# Shaping a nanobody against an AA1-like domain protein

A tryptophan on a surface loop is the most distinctive residue of this site, with a second tryptophan close by and a pair of aspartates on another loop. The target is an AA1-like domain-containing protein from Pleosporales, possibly just one domain of it, and the binder is a 125-residue nanobody. All structures and outcomes here are computed, with effects on binding judged from predicted complexes rather than measured.

Target sequence: MQFSTILASTVLAFATGITAAPTPGQVTLRIFNDQSGINSEATIAADGKPNYITTIFANTAIGNAGFVGTSAQLVQFSDTTKCTLVNQNGWNWTIELDGRSKNFADLDGDVTKPIPTWIGGFTFQCSQA

Starting nanobody: QVQLVESGGGSVQAGGSLRLSCVASGDTSRIRTVGWFRQAPGKEREGVAALRLVSGITYYADSVKGRFTVSLDNAKNTVYLQMNSLKPEDTALYYCAAAKSPIRGTDLLNKYDYWGQGTQVTVSA

Numbering is sequential along each chain, not an antibody scheme. At the start, the target's W91 sits among the binder's T28, I31 and V34 (CDR1), L53 (CDR2) and several framework residues. The target's D108 and D110 meet arginines from CDR2 and CDR3. Each step applies its swaps to the best design so far and is compared with that design.

## Step 1: V54I/S101R

Together, V54I in CDR2 and S101R in CDR3 are predicted to stabilize the complex, and both are carried forward. Valine lies against the target's W93 and T117. Isoleucine keeps those neighbors and reaches I95 and D108, while binder S55 picks up target I115. Position 101 makes no lasting contact as either residue. Better filling of a largely hydrophobic patch is a plausible explanation, but neither swap is tested alone.

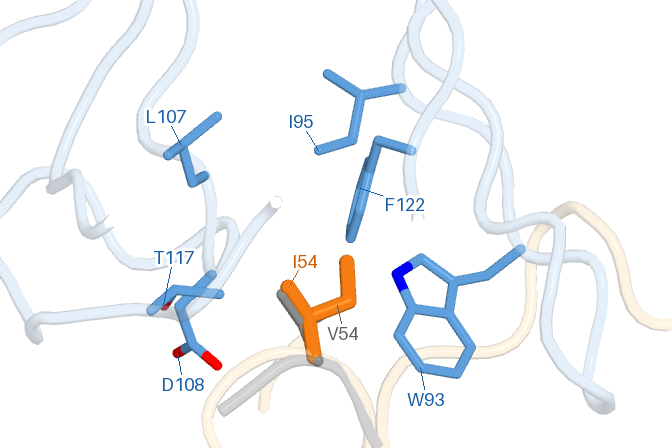
V54I beside target W93, I95, D108 and T117, with the old side chain in gray, the new one in orange and target residues in blue. The close-ups each come from a single predicted structure, whose polar contacts are dashed; a bond that most other predictions lack is treated as absent in the text.

## Step 2: I54M

With I54M, predicted affinity is about unchanged, so isoleucine stays. Methionine holds on to the target's W93 and T117 and trades I95 and D108 for F122, while binder S55 loses touch with I115. The longer, more flexible chain seems to find different packing of similar value.

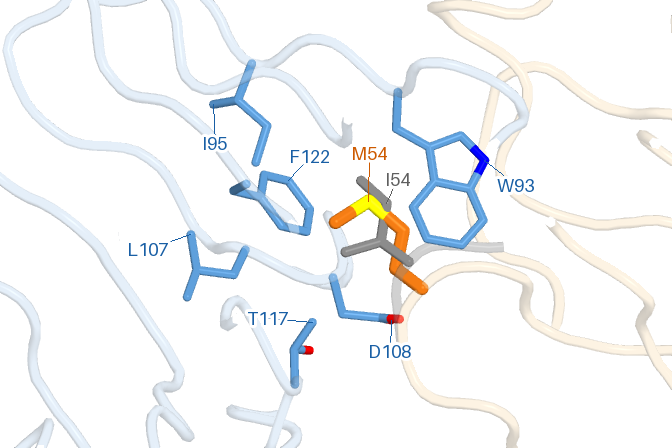
I54M among target W93, I95, D108, T117 and F122.

## Step 3: S55H

S55H in CDR2 comes out far behind in the prediction and is dropped. Serine hydrogen-bonds to the target's D108 through both side chain and backbone, and rests against I115. The histidine variant cannot be placed reliably on the target, so there are no new contacts to read. A ring is probably too bulky where a small hydroxyl fits beside the carboxylate.

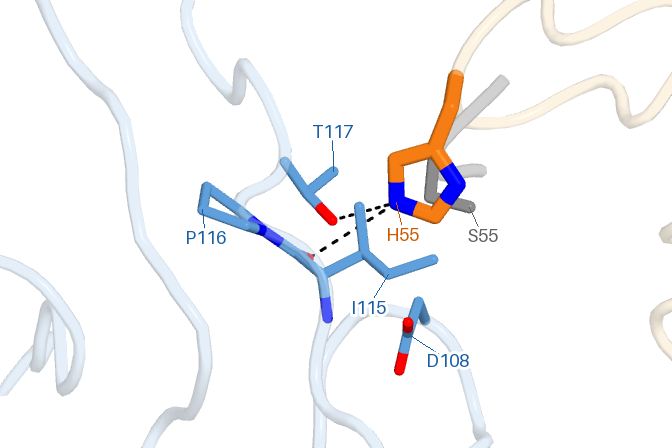
S55H near target D108, I115, P116 and T117.

## Step 4: L53N

The L53N variant is expected to be a stronger binder and becomes the best design so far. In CDR2, leucine touches both target tryptophans, whereas asparagine touches only W93. Framework N74 gains contact with W91, but binder I31 loses it, and I54 comes away from D108. The contacts don't readily explain the gain, though a smaller side chain may let W91 settle differently.

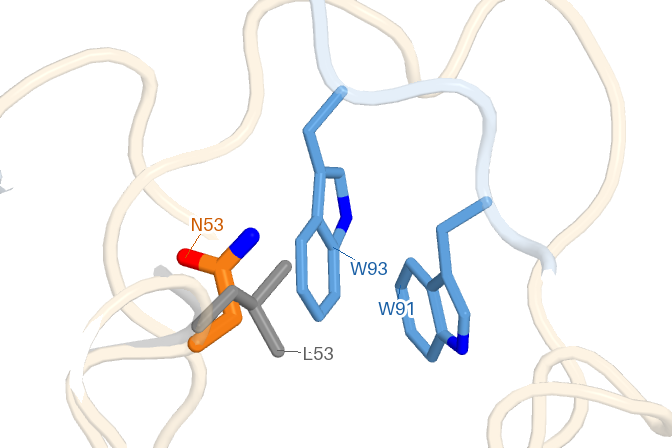
L53N next to target W91 and W93.

## Step 5: N53D/I57V

Predicted affinity falls sharply with N53D/I57V, and neither CDR2 swap is kept. Beforehand, N53 lies against the target's W93 and I57 against I115. Afterward, the model finds no dependable binding mode. Aspartate would put a negative charge by an aromatic ring and valine would shorten a hydrophobic contact, so either or both could be responsible.

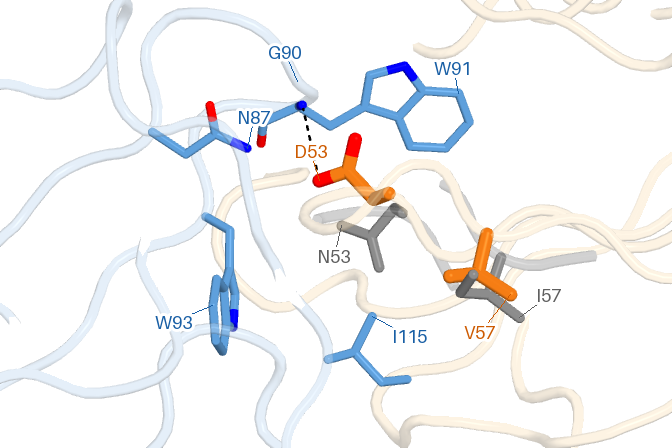
N53D and I57V, with target N87, G90, W91, W93 and I115.

## Step 6: R52E

R52E is predicted to destabilize the complex severely, so arginine stays. This CDR2 residue forms salt bridges with the target's D108 and D110, and the glutamate variant has no convincing docked position. Reversing the charge would remove those bridges and probably add repulsion from the acidic loop.

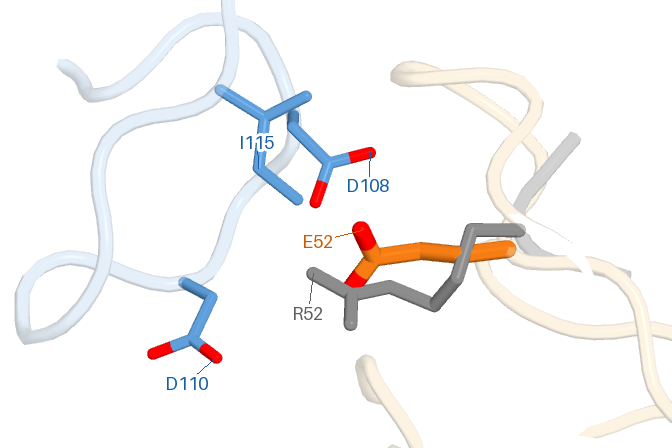
R52E, laid onto the earlier design's pose, with target D108, D110 and I115.

## Step 7: S29Y

S29Y in CDR1 gives what is expected to be a much weaker binder, and it is set aside. Serine makes a backbone-to-backbone hydrogen bond with T94, on a strand of the target. With tyrosine, the binder's placement becomes uncertain. Such a bond requires a close approach of the main chains, which a large ring may obstruct.

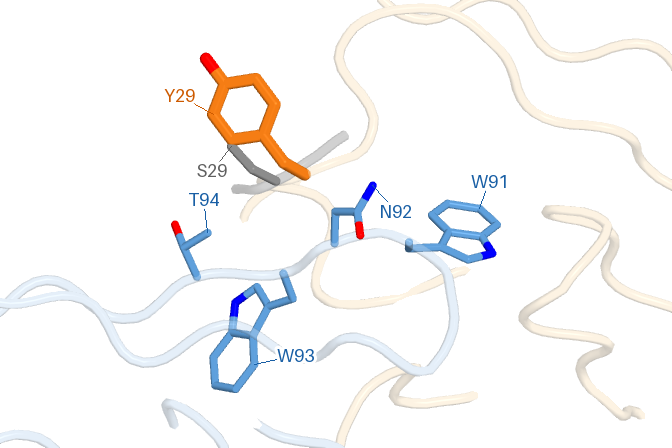
S29Y alongside target W91, N92, W93 and T94.

## Step 8: T28D

In the prediction, T28D comes out far behind, and threonine is retained. This CDR1 residue hydrogen-bonds to the backbone of the target's W91 and also packs against that residue. No trustworthy complex emerges with aspartate. It lacks both threonine's hydroxyl donor and its methyl group, and its charge is likely to be costly beside the tryptophan.

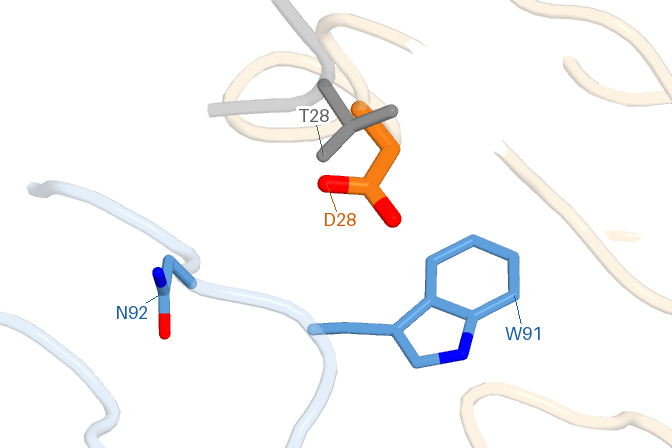
T28D beside target W91 and N92.

## Step 9: V34I

Predicted affinity rises with V34I, which is carried forward. Both side chains at this CDR1 position touch the target's W91, and binder I54 now regains contact with D108. Isoleucine keeps valine's branched shape while adding a carbon, so it may fill the space around the ring more snugly.

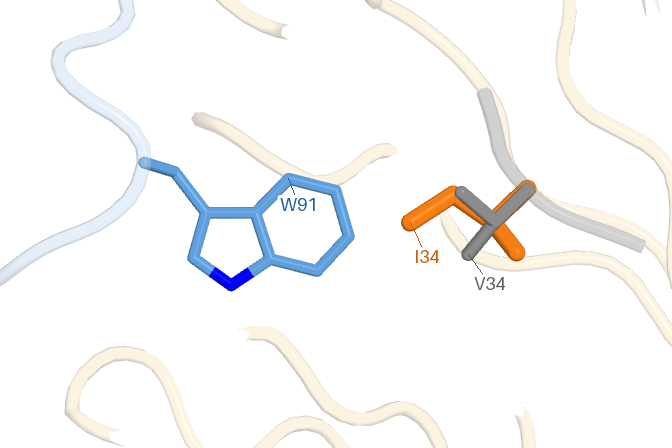
V34I with target W91.

## Step 10: I54Y

I54Y is predicted to destabilize the complex badly and is not adopted. Isoleucine at this point nestles against the target's W93, I95 and D108, while the tyrosine variant cannot be docked with confidence. Since methionine is tolerated, the trouble is probably the rigid, wide ring or its hydroxyl, more than added length alone.

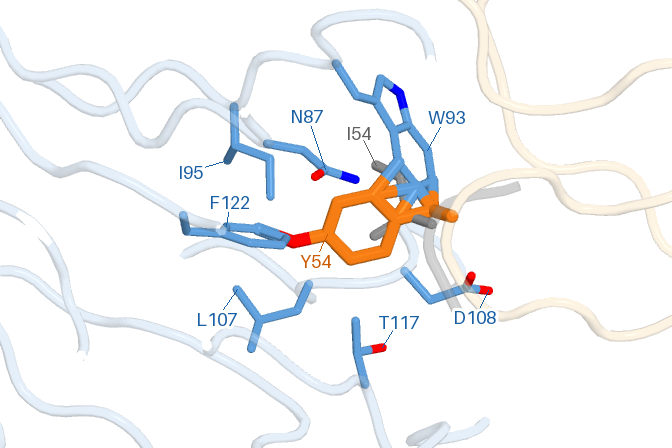
I54Y among target N87, W93, I95, L107, D108, T117 and F122.

## Step 11: I31L

I31L comes out ahead in the prediction and joins the best design so far. In CDR1, isoleucine only grazes the target's W91 and W93, whereas leucine sits firmly against W91. Framework N77 gives up a hydrogen bond to W91. The two side chains are isomers, so the benefit likely comes from shape: branching farther from the backbone may bring leucine's methyl groups onto the ring.

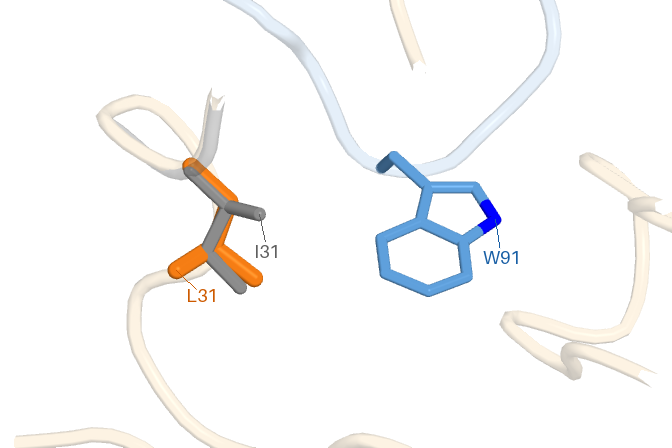
I31L with target W91.

## Step 12: R52K

Predicted affinity drops steeply with R52K, and the swap is discarded. Arginine's bridges to the target's D108 and D110 give way to a model with no reliable binding position. Lysine keeps the positive charge, so charge alone appears insufficient. Read with R52E, this suggests that the aspartates need the reach and broad hydrogen-bonding face of a guanidinium group.

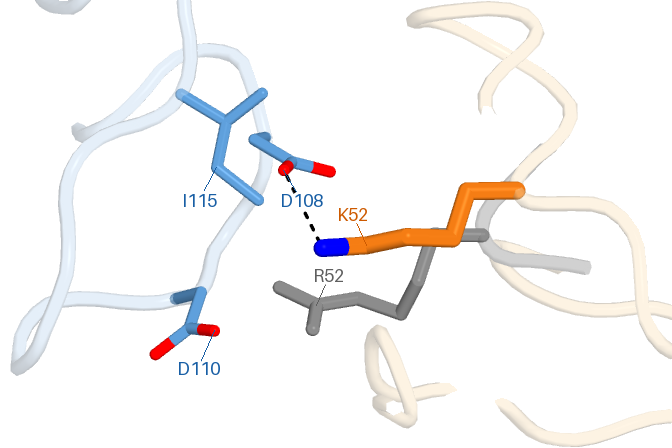
R52K near target D108, D110 and I115.

## Step 13: S29A

The S29A variant is expected to be a weaker binder, so serine stays. The backbone bond to the target's T94 survives, and framework N77 gains a hydrogen bond to W91. However, binder T28 loses both its hydrogen bond and its packing with W91, and S55 loses its backbone bond to D108. Serine's hydroxyl may help hold CDR1 in shape. With tyrosine also faring poorly, the position seems to suit something both small and polar.

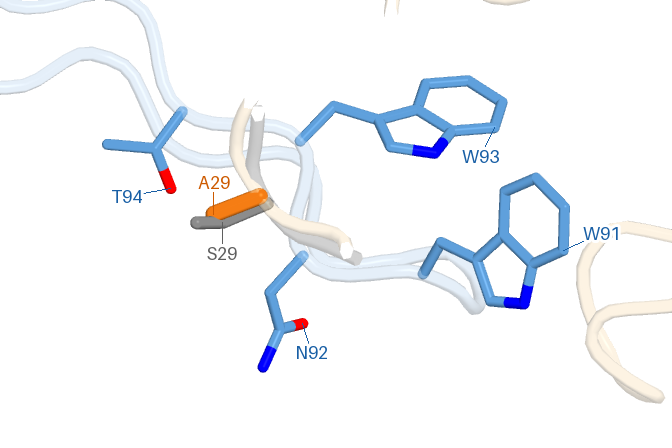
S29A alongside target W91, N92, W93 and T94.

## Step 14: T28D/R32H

The CDR1 pair T28D/R32H is predicted to destabilize the complex greatly, and both swaps are dropped. Beforehand, T28 hydrogen-bonds to the backbone of target W91 and R32 to that of T94. The variant yields no credible arrangement. T28D alone does similar damage in step 8, so this says little about histidine at 32.

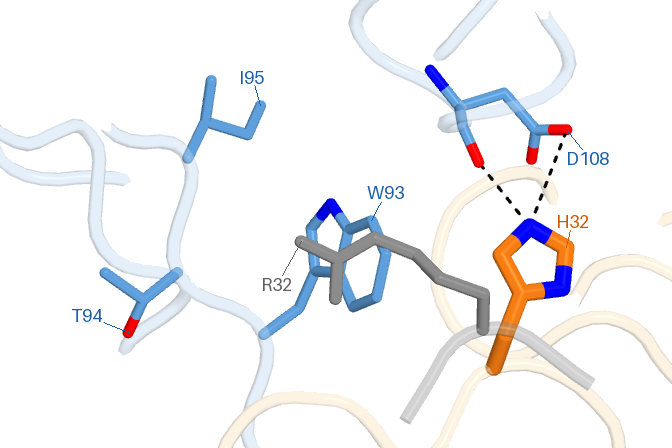
R32H near target W93, T94, I95 and D108.

## Step 15: L31G

With L31G, the design falls far behind in the prediction, and leucine is kept. Its contact with the target's W91 cannot be supplied by glycine, and the modelled placement is no longer dependable. Removing the side chain probably leaves a gap beside the ring and makes CDR1 floppier.

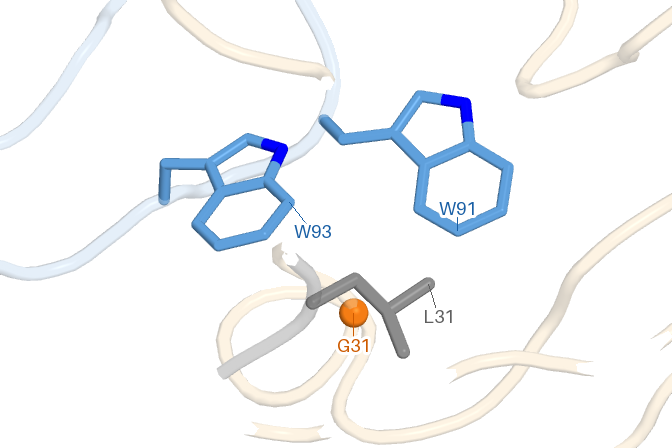
L31G next to target W91 and W93.

## Step 16: R32S

R32S is expected to make a far weaker binder and goes no further. Arginine hydrogen-bonds to the backbone of the target's T94, and with serine no well-defined complex is predicted. Serine may be too short to reach, and it also removes a positive charge from a binder facing an acidic site. This time the loss can be assigned to position 32.

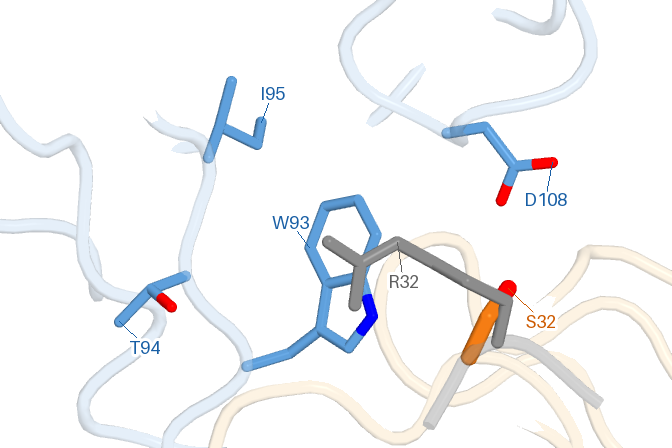
R32S near target W93, T94, I95 and D108.

## Step 17: R104K

Predicted affinity falls with R104K in CDR3, so arginine remains. Lysine preserves the salt bridge to the target's D110 and the hydrogen bond to T112, but no longer lies against K113. Binder I54 also loses contact with D108, as does the backbone bond from S55. The penalty is milder than for R52K, perhaps because lysine can still supply the polar contacts here, though not arginine's broader packing surface.

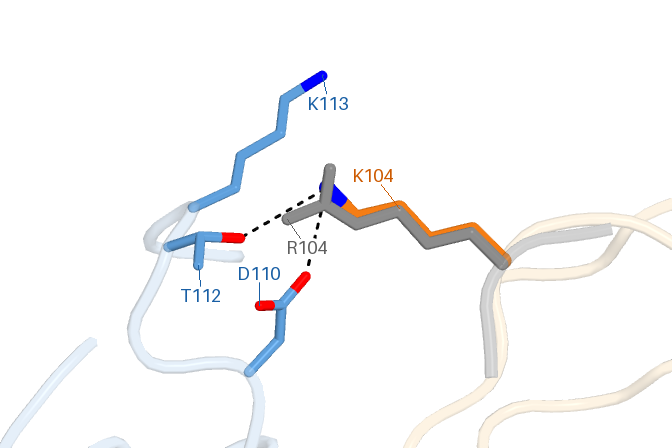
R104K with target D110, T112 and K113.

## Step 18: I54A

I54A comes out a long way behind in the prediction and is not kept. Isoleucine's packing against the target's W93, I95 and D108 is replaced by an unreliable placement of the binder. Alanine probably leaves this patch underfilled. Taken with the valine, methionine and tyrosine variants, this points to a medium-sized, nonaromatic hydrophobic residue.

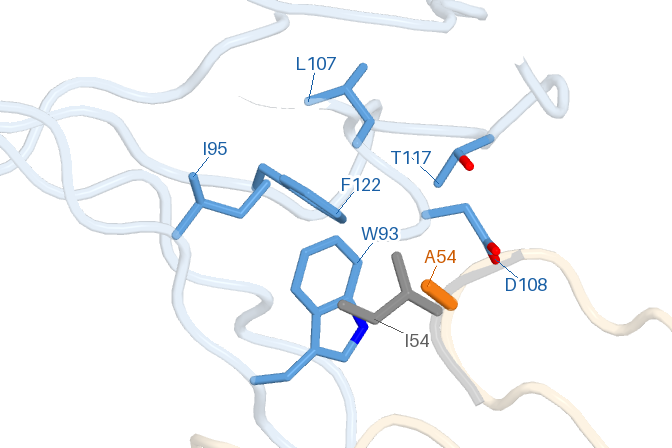
I54A among target W93, I95, L107, D108, T117 and F122.

## The resulting design

The overall best is the design from step 11, carrying I31L/V34I/L53N/V54I/S101R. It comes out far ahead of the start in the prediction, and its interface is modelled with confidence, though real binding remains untested.

Final nanobody: QVQLVESGGGSVQAGGSLRLSCVASGDTSRLRTIGWFRQAPGKEREGVAALRNISGITYYADSVKGRFTVSLDNAKNTVYLQMNSLKPEDTALYYCAAAKRPIRGTDLLNKYDYWGQGTQVTVSA

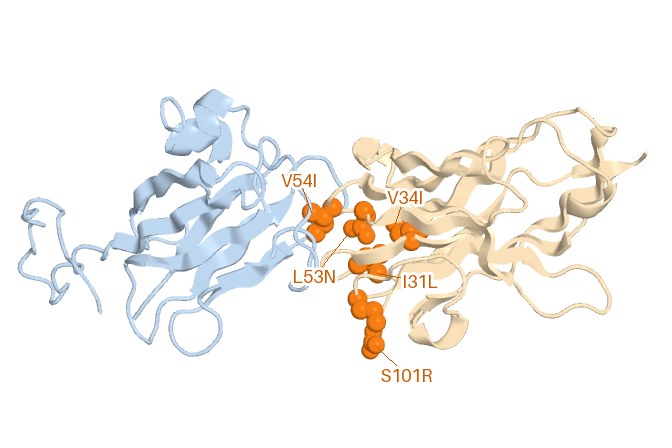
The whole final complex, with the target in pale blue, the binder in pale orange and side chains that differ from the start as orange spheres.

## What this target wants from a binder

The predictions favor a close-fitting, mostly aliphatic pocket for the target's W91. Binder L31 and I34 line it, along with framework A24, L72, N74, N77 and V79, which are never varied. Against the target's W93 and I95, they favor isoleucine or methionine at binder position 54, with asparagine preferred over leucine at 53.

Along the target's backbone from W91 to T94, the favored binder residues are threonine at 28, serine at 29 and arginine at 32. Binder R30 also bridges to target E96 in the final model, though it is not tested. At the acidic loop bearing D108 and D110, the predictions favor arginine at 52 and 104 and a small hydroxyl at 55. Binder I57 and P102 add packing nearby, and any contribution from R101 is unresolved.

The swaps to avoid, by the same predictions, are acids at 28 or 52, rings at 29, 54 or 55, and cutting back the side chains at 29, 31, 32 or 54. Even lysine is a poor stand-in for the arginines facing the aspartates, especially at 52.